User: The target is a GIY-YIG nuclease family protein from Ramlibacter sp. WS9. Its site is one face of a helix, with a neighbouring strand and loops.

Target sequence: MASVTPYWLYLLECEGGVYYAGIALDVEQRFFQHVFGLGAKFTRSRPPLRVLAAREYLSKGDALRAELRLKALPRSSKLGFFEVEAKTRLA

Starting nanobody binder: QVQLQESGGGLVQPGGSLRLSCAASGSSISGFDVGWYRQAPGKQRELVAAIRIDGSAQYADSVKGRFTISRDNAKNTVYLQMNSLKPEDTAVYYCTALVVSTLRVYWGQGTQVTVSS

The predicted pose of the binder on its target:
Amino acid sequence: MASVTPYWLYLLECEGGVYYAGIALDVEQRFFQHVFGLGAKFTRSRPPLRVLAAREYLSKGDALRAELRLKALPRSSKLGFFEVEAKTRLA
Amino acid sequence: QVQLQESGGGLVQPGGSLRLSCAASGSSISGFDVGWYRQAPGKQRELVAAIRIDGSAQYADSVKGRFTISRDNAKNTVYLQMNSLKPEDTAVYYCTALVVSTLRVYWGQGTQVTVSS
């Protein structure tokens, strides 16, 4: 039987005020790769500045569904997506 | 707030050496992953080298064997020793710190390295 592995949805602030969303098993390691990963193409023109928010999901599928919802939101609403879920998770 | 100050740049002939320093203030580098980026005129920034909190280092292929990154936590400073310099190494070099506890990135103002005869 396959086990379920938790995944994180995260939101980055990048240079120029641009947001980037992704999912990862380990946000710290993924962010390191964005900042210092050799050959990281996406962040070469818009280097990341910080992780604005992250939220754990029970599975990759759950994280992917959440990523789709997040990407459909206007920029002004993206951080608010995490405020409810991030507070719930961190509390 | 974390501040990073680069120094050690200058003009050097091909085959020469320079050591860049990145002195941090506002927090101890013992909690930082630190790297060096460079940007030549008209080109995108590229990572040169990075050193983790645990001291493990990684390098761009173009500088492996010639450059060495190191950290001195007691002096709150990261170094880039650049040997066998080539004209292609000419760029502004930026120190970059990832503060692991907050996942925030800080950049220095840069120091010019010019390799020319």

How do they fit together?

Reply: The structures and binding effects I describe, however plausible, are computed rather than measured. Numbering is sequential along each chain, not by an antibody scheme. The binder's CDR loops and framework cover the target's hydrophobic Phe31, Phe32, Val35 and Phe36, while CDR3 forms backbone hydrogen bonds with target Leu49 and Val51.

User: Before I put L98I on the order sheet, does it hurt binding?

Reply: No, it is predicted to help. In CDR3, binder Leu98 rests against target Phe31, Phe32 and Phe36, and isoleucine adds target Val35. Binder Tyr37 and Ala50 also gain contacts with target Phe36 and Phe32, respectively. Branching nearer the backbone may fit this greasy patch better. This mutant becomes the working design.

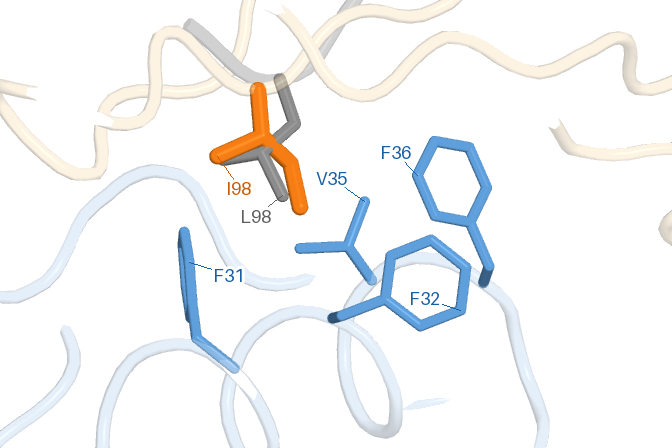
L98I is shown with the old side chain gray, the new one orange, and target Phe31, Phe32, Val35 and Phe36 blue. In every panel, a dashed line is a polar contact in that particular model; the text counts only contacts that most of the models share.

User: Does D33W give the target a stronger partner than the working design?

Reply: No, a far weaker one is predicted. Binder Asp33, in CDR1, touches target Phe32 and lies near the similarly charged target Glu28. Tryptophan removes that charge but may be too bulky, and the mutant cannot be placed reliably. Aspartate stays.

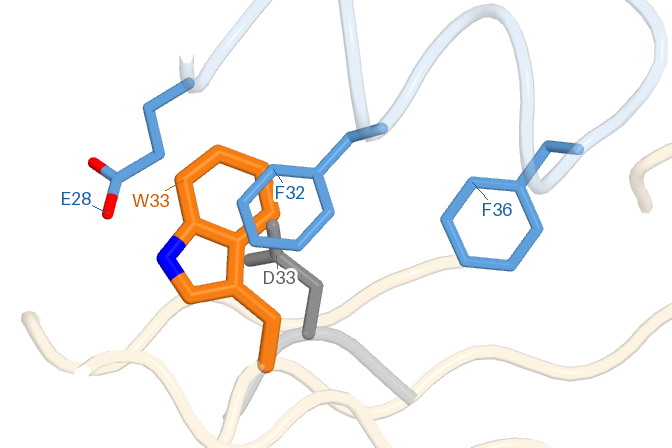
D33W is shown beside target Glu28, Phe32 and Phe36.

User: Determine whether binding rises after A50F, R52M and V105R.

Reply: No, predicted binding falls steeply. Binder Ala50 and Arg52, in CDR2, both meet target Phe32, while binder Val105 nestles against target Phe31, Val35 and Leu49. A charge in that hydrophobic spot could be costly, but with no dependable structure and three substitutions, the cause is unclear. None is kept.

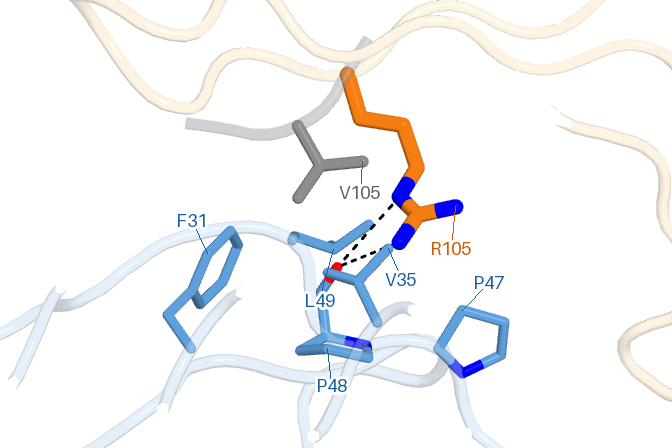
V105R appears with target Phe31, Val35 and Leu49.

User: How does binding shift, if at all, with D33A?

Reply: It shifts far downward in the prediction, so the substitution is dropped. Alanine removes the repulsion with target Glu28, yet no convincing complex emerges. It may be too small to cover target Phe32 as aspartate does.

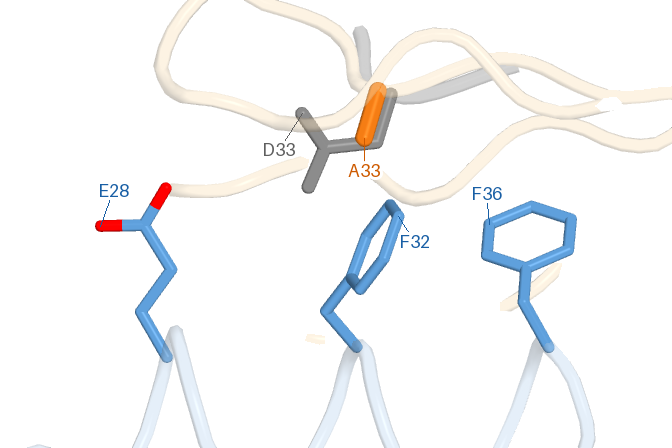
D33A is overlaid on the earlier pose, near target Glu28, Phe32 and Phe36.

User: Would D33H be a step backward?

Reply: No, a predicted step forward. Histidine keeps the contact with target Phe32 and replaces the repulsion with a hydrogen bond to target Glu28. That apparently outweighs binder Ala50 losing touch with target Phe32. D33H joins L98I in the working design.

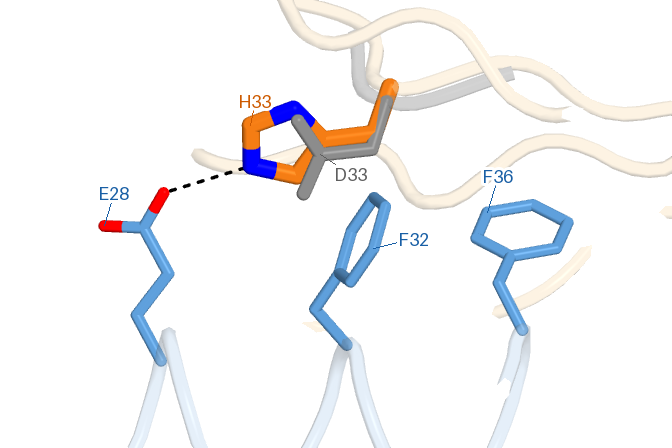
D33H is shown with target Glu28, Phe32 and Phe36.

User: What outcome would you anticipate from G35K?

Reply: A large predicted decline. Binder Gly35, in CDR1, only grazes target Phe36. Lysine leaves the binding arrangement uncertain, perhaps because a long, charged chain has no room beside that ring. Glycine stays.

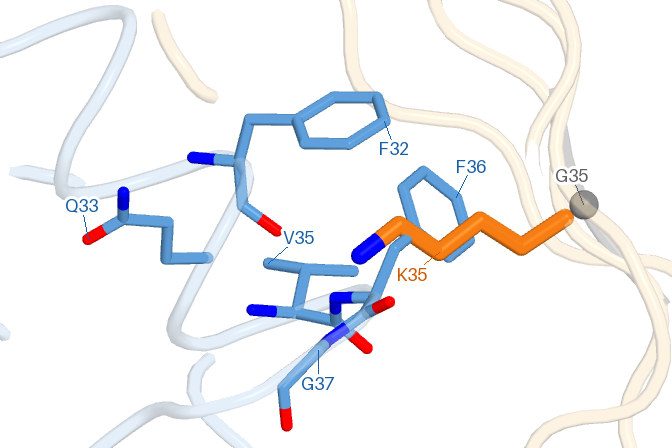
G35K is overlaid on the earlier pose, near target Phe32, Val35 and Phe36.

User: Before I order G35D, does it hurt binding?

Reply: Yes, predicted binding suffers badly, and glycine again stays. No trustworthy complex emerges with aspartate either. Since both charges fail, the trouble may be added bulk, or burying any charge beside target Phe36.

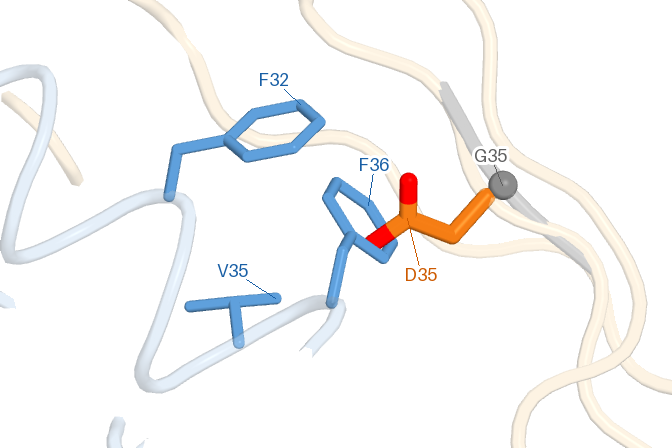
G35D is overlaid on the earlier pose, beside target Phe32, Val35 and Phe36.

User: Could you check whether H33Y, I98L and V100P make a stronger partner?

Reply: They make a much weaker one, as modelled, and are dropped. The mutant has no reliable placement. It gives up the histidine that bonds to target Glu28 and the favored isoleucine, while proline could distort CDR3 where binder Val100 touches that same glutamate. Any of these might contribute.

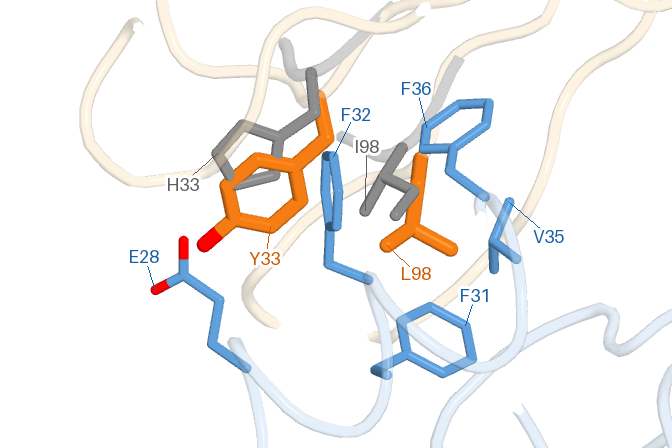
I98L and H33Y are overlaid on the earlier pose, with target Glu28, Phe31, Phe32 and Phe36.

User: Does binding rise after V100T, L103M and R104T?

Reply: Yes, it is predicted to rise. In CDR3, binder Thr100 still touches target Glu28. Binder Met103, like leucine, lies against target Glu28, Phe31 and Val51 and keeps the backbone bond to that valine. Binder Thr104 retains contact with target Arg50 without arginine's like charge. That relief is a plausible reason, though no substitution is isolated. All three enter the working design.

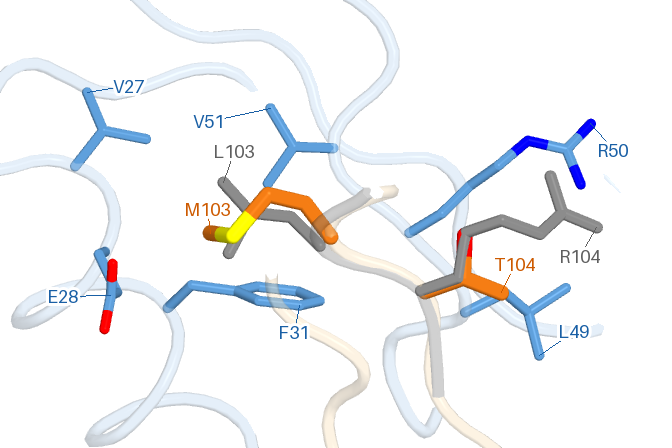
L103M and R104T appear with target Glu28, Phe31, Arg50 and Val51.

User: Which way does binding shift, if at all, with T100Y?

Reply: Sharply downward, by prediction. Threonine and tyrosine both lie against target Glu28, so the contacts do not explain the loss. Threonine stays.

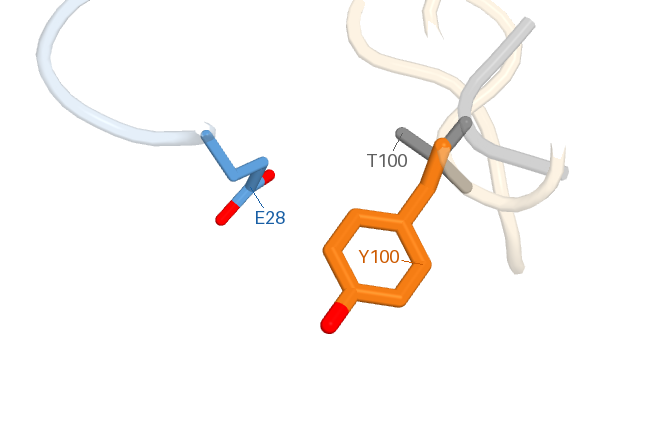
T100Y is shown beside target Glu28.

User: Would T96V set this binder back?

Reply: No, the prediction is more like standing still. Binder Thr96, in CDR3, touches target Phe36, as does the similarly shaped valine, suggesting that the hydroxyl matters little. The working design keeps threonine.

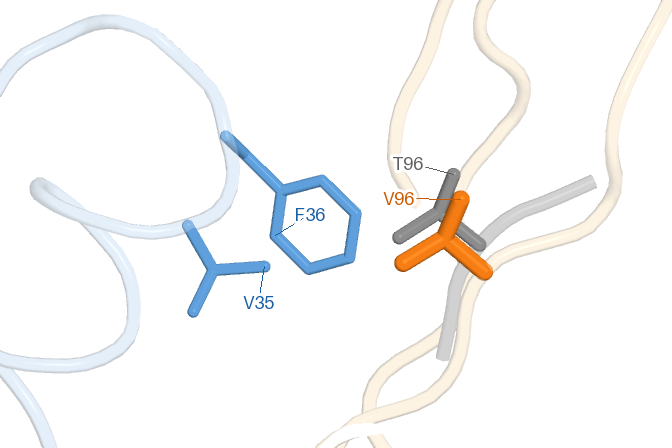
T96V is shown with target Val35 and Phe36.

User: What would you expect from Y59Q, I98F and T104S?

Reply: A steep decline in computed binding. In CDR2, glutamine loses binder Tyr59's faint contact with target Leu38. Binder Phe98 reaches target Glu28 but leaves target Val35, and binder Ser104 merely brushes target Arg50. Binder His33 gains target Phe36, while binder Gln58 loses target Phe32. The larger ring may disturb the packing, but the causes cannot be separated. None is kept.

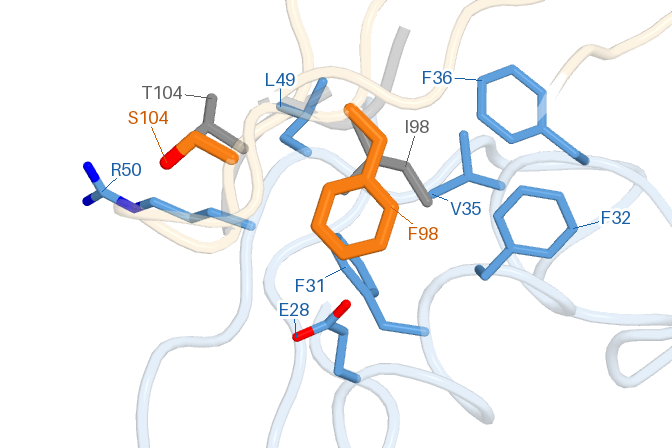
I98F and T104S appear with target Glu28, Phe32, Val35 and Arg50.

User: Before I order G31T, T96V and T102L together, do they hurt binding?

Reply: No, they are predicted to be essentially neutral. Binder positions 31, in CDR1, and 102, in CDR3, make no lasting target contact before or after, and valine again preserves the contact with target Phe36. The working design is unchanged.

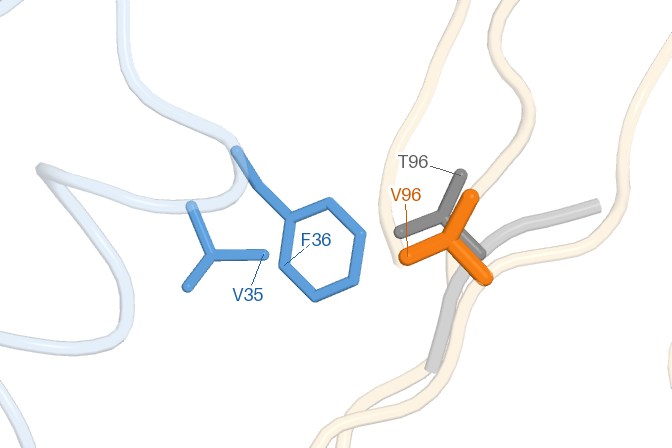
T96V appears beside target Val35 and Phe36.

User: Does R52I give the target a stronger partner?

Reply: No, a far weaker one is expected. Binder Arg52 hydrogen-bonds to target Gln29 and lies against target Phe32. Isoleucine is shorter and cannot make that side-chain bond, which may be why the mutant finds no clear fit. Arginine stays.

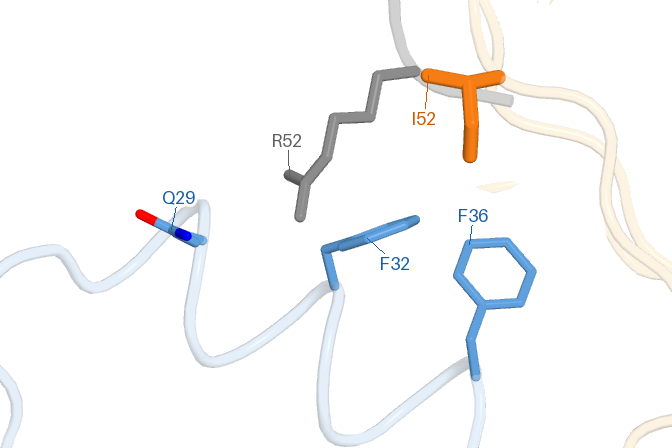
R52I is shown with target Gln29, Phe32 and Phe36.

User: Determine whether binding rises with G35N, R52F and T100H.

Reply: No, modelled binding falls heavily, and none is kept. Without a dependable structure, I can only infer that asparagine crowds target Phe36 or that losing arginine's bond to target Gln29 is costly. Histidine's effect beside target Glu28 is unresolved.

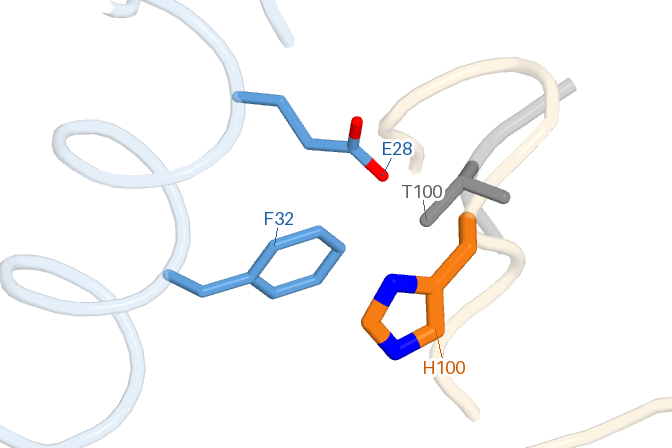
T100H appears with target Glu28 and Phe32.

User: How does binding shift, if at all, with G31N, I98L and M103L?

Reply: It shifts downward in the prediction. Binder position 31 still has no steady target contact, and both leucines touch the same target residues as the side chains they replace, so the contacts offer no explanation. The decline agrees with the earlier preference for binder Ile98 without isolating it. The working design stands.

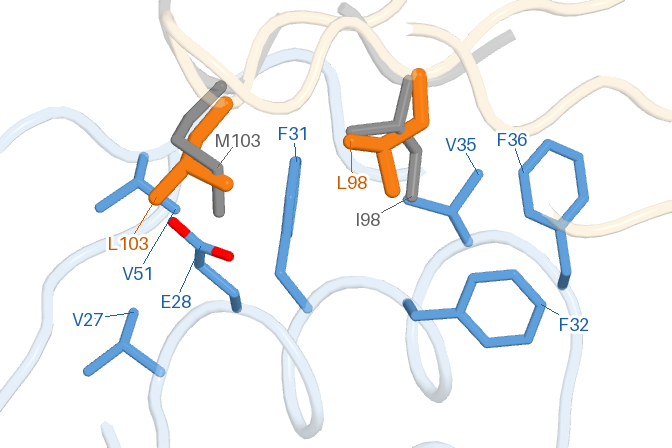
M103L and I98L appear with target Phe31, Phe32, Phe36 and Val51.

User: Would Y59M, M103L and V105A be a step backward?

Reply: Yes, predicted binding worsens greatly. Binder Met59 loses the light touch on target Leu38, but binder Leu103 and Ala105 keep their positions' partners and backbone bonds. Binder Tyr37 and Trp107 even gain contacts with target Val35 and Pro47, respectively. Alanine may underfill valine's space, though the contacts do not settle this. None is carried forward.

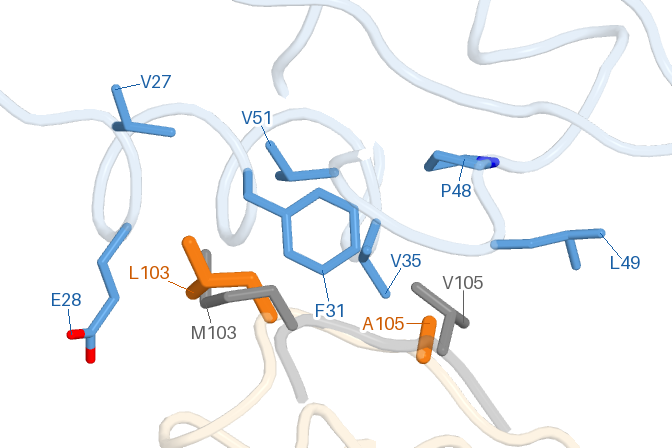
M103L and V105A appear with target Phe31, Val35, Leu49 and Val51.

User: What do you anticipate from R52L, I98T and T104I?

Reply: A large predicted decline, so all are dropped. Leucine cannot supply arginine's bond to target Gln29, threonine brings polarity to the target's phenylalanine cluster, and isoleucine puts a nonpolar group by target Arg50. With the complex poorly defined, these remain possible causes only.

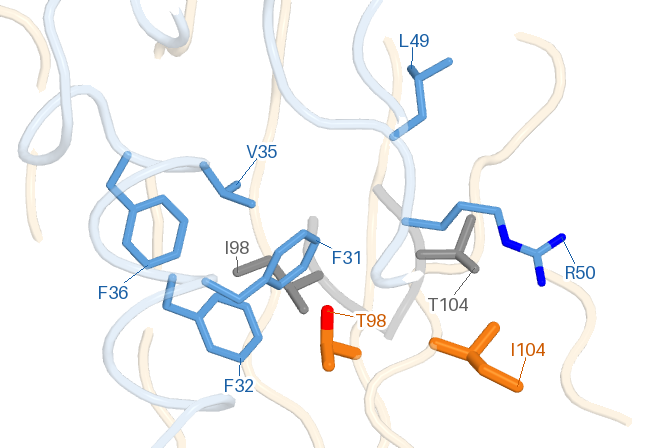
I98T and T104I appear with target Phe31, Phe32, Phe36 and Arg50.

User: Before H33F, R52M and Q58Y go on the order sheet, do they hurt binding?

Reply: Yes, severely, according to the prediction. The substitutions remove the side chains that hydrogen-bond to target Glu28, Gln29 and the backbone of Phe36, respectively, and no credible arrangement emerges. Losing those polar anchors may be responsible, though their shares are unknown. None is kept.

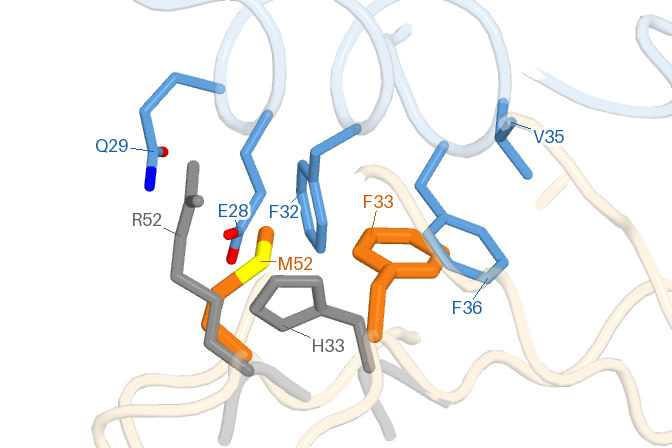
H33F and R52M are overlaid on the earlier pose, with target Glu28, Gln29 and Phe32.

User: Which design comes out best overall?

Reply: The one carrying D33H, L98I, V100T, L103M and R104T. It is predicted to bind far better than the starting nanobody, with moderate confidence in its modelled interface.

Final sequence: QVQLQESGGGLVQPGGSLRLSCAASGSSISGFHVGWYRQAPGKQRELVAAIRIDGSAQYADSVKGRFTISRDNAKNTVYLQMNSLKPEDTAVYYCTAIVTSTMTVYWGQGTQVTVSS

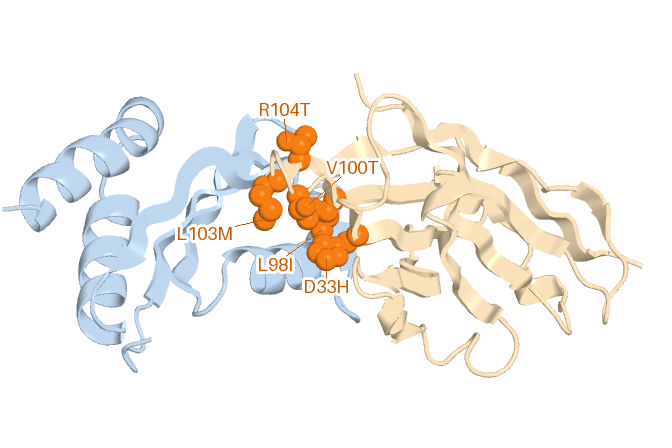
The whole final complex shows the target in pale blue and the binder in pale orange, with side chains that differ from the start as orange spheres.

User: What does this target want from a binder?

Reply: The predictions favor closely fitted hydrophobic cover for target Phe31, Phe32, Val35 and Phe36. Binder Ile98 touches all four, supported by binder Tyr37, Leu47, Ala50, Val105 and either threonine or valine at position 96.

Around that patch, they favor hydrogen-bonding side chains: binder His33 for target Glu28 and binder Arg52 for target Gln29, with binder Gln58 reaching the target backbone. Binder Met103 and Val105 pair through their backbones with the target strand, and uncharged binder Thr104 sits against target Arg50, although evidence for these three positions comes only from combined substitutions.

In the binder, the predictions argue against tryptophan or alanine at 33, charged replacements for Gly35, hydrophobic replacements for Arg52, and tyrosine at 100. Less directly, they discourage phenylalanine or threonine at 98 and arginine or alanine at 105.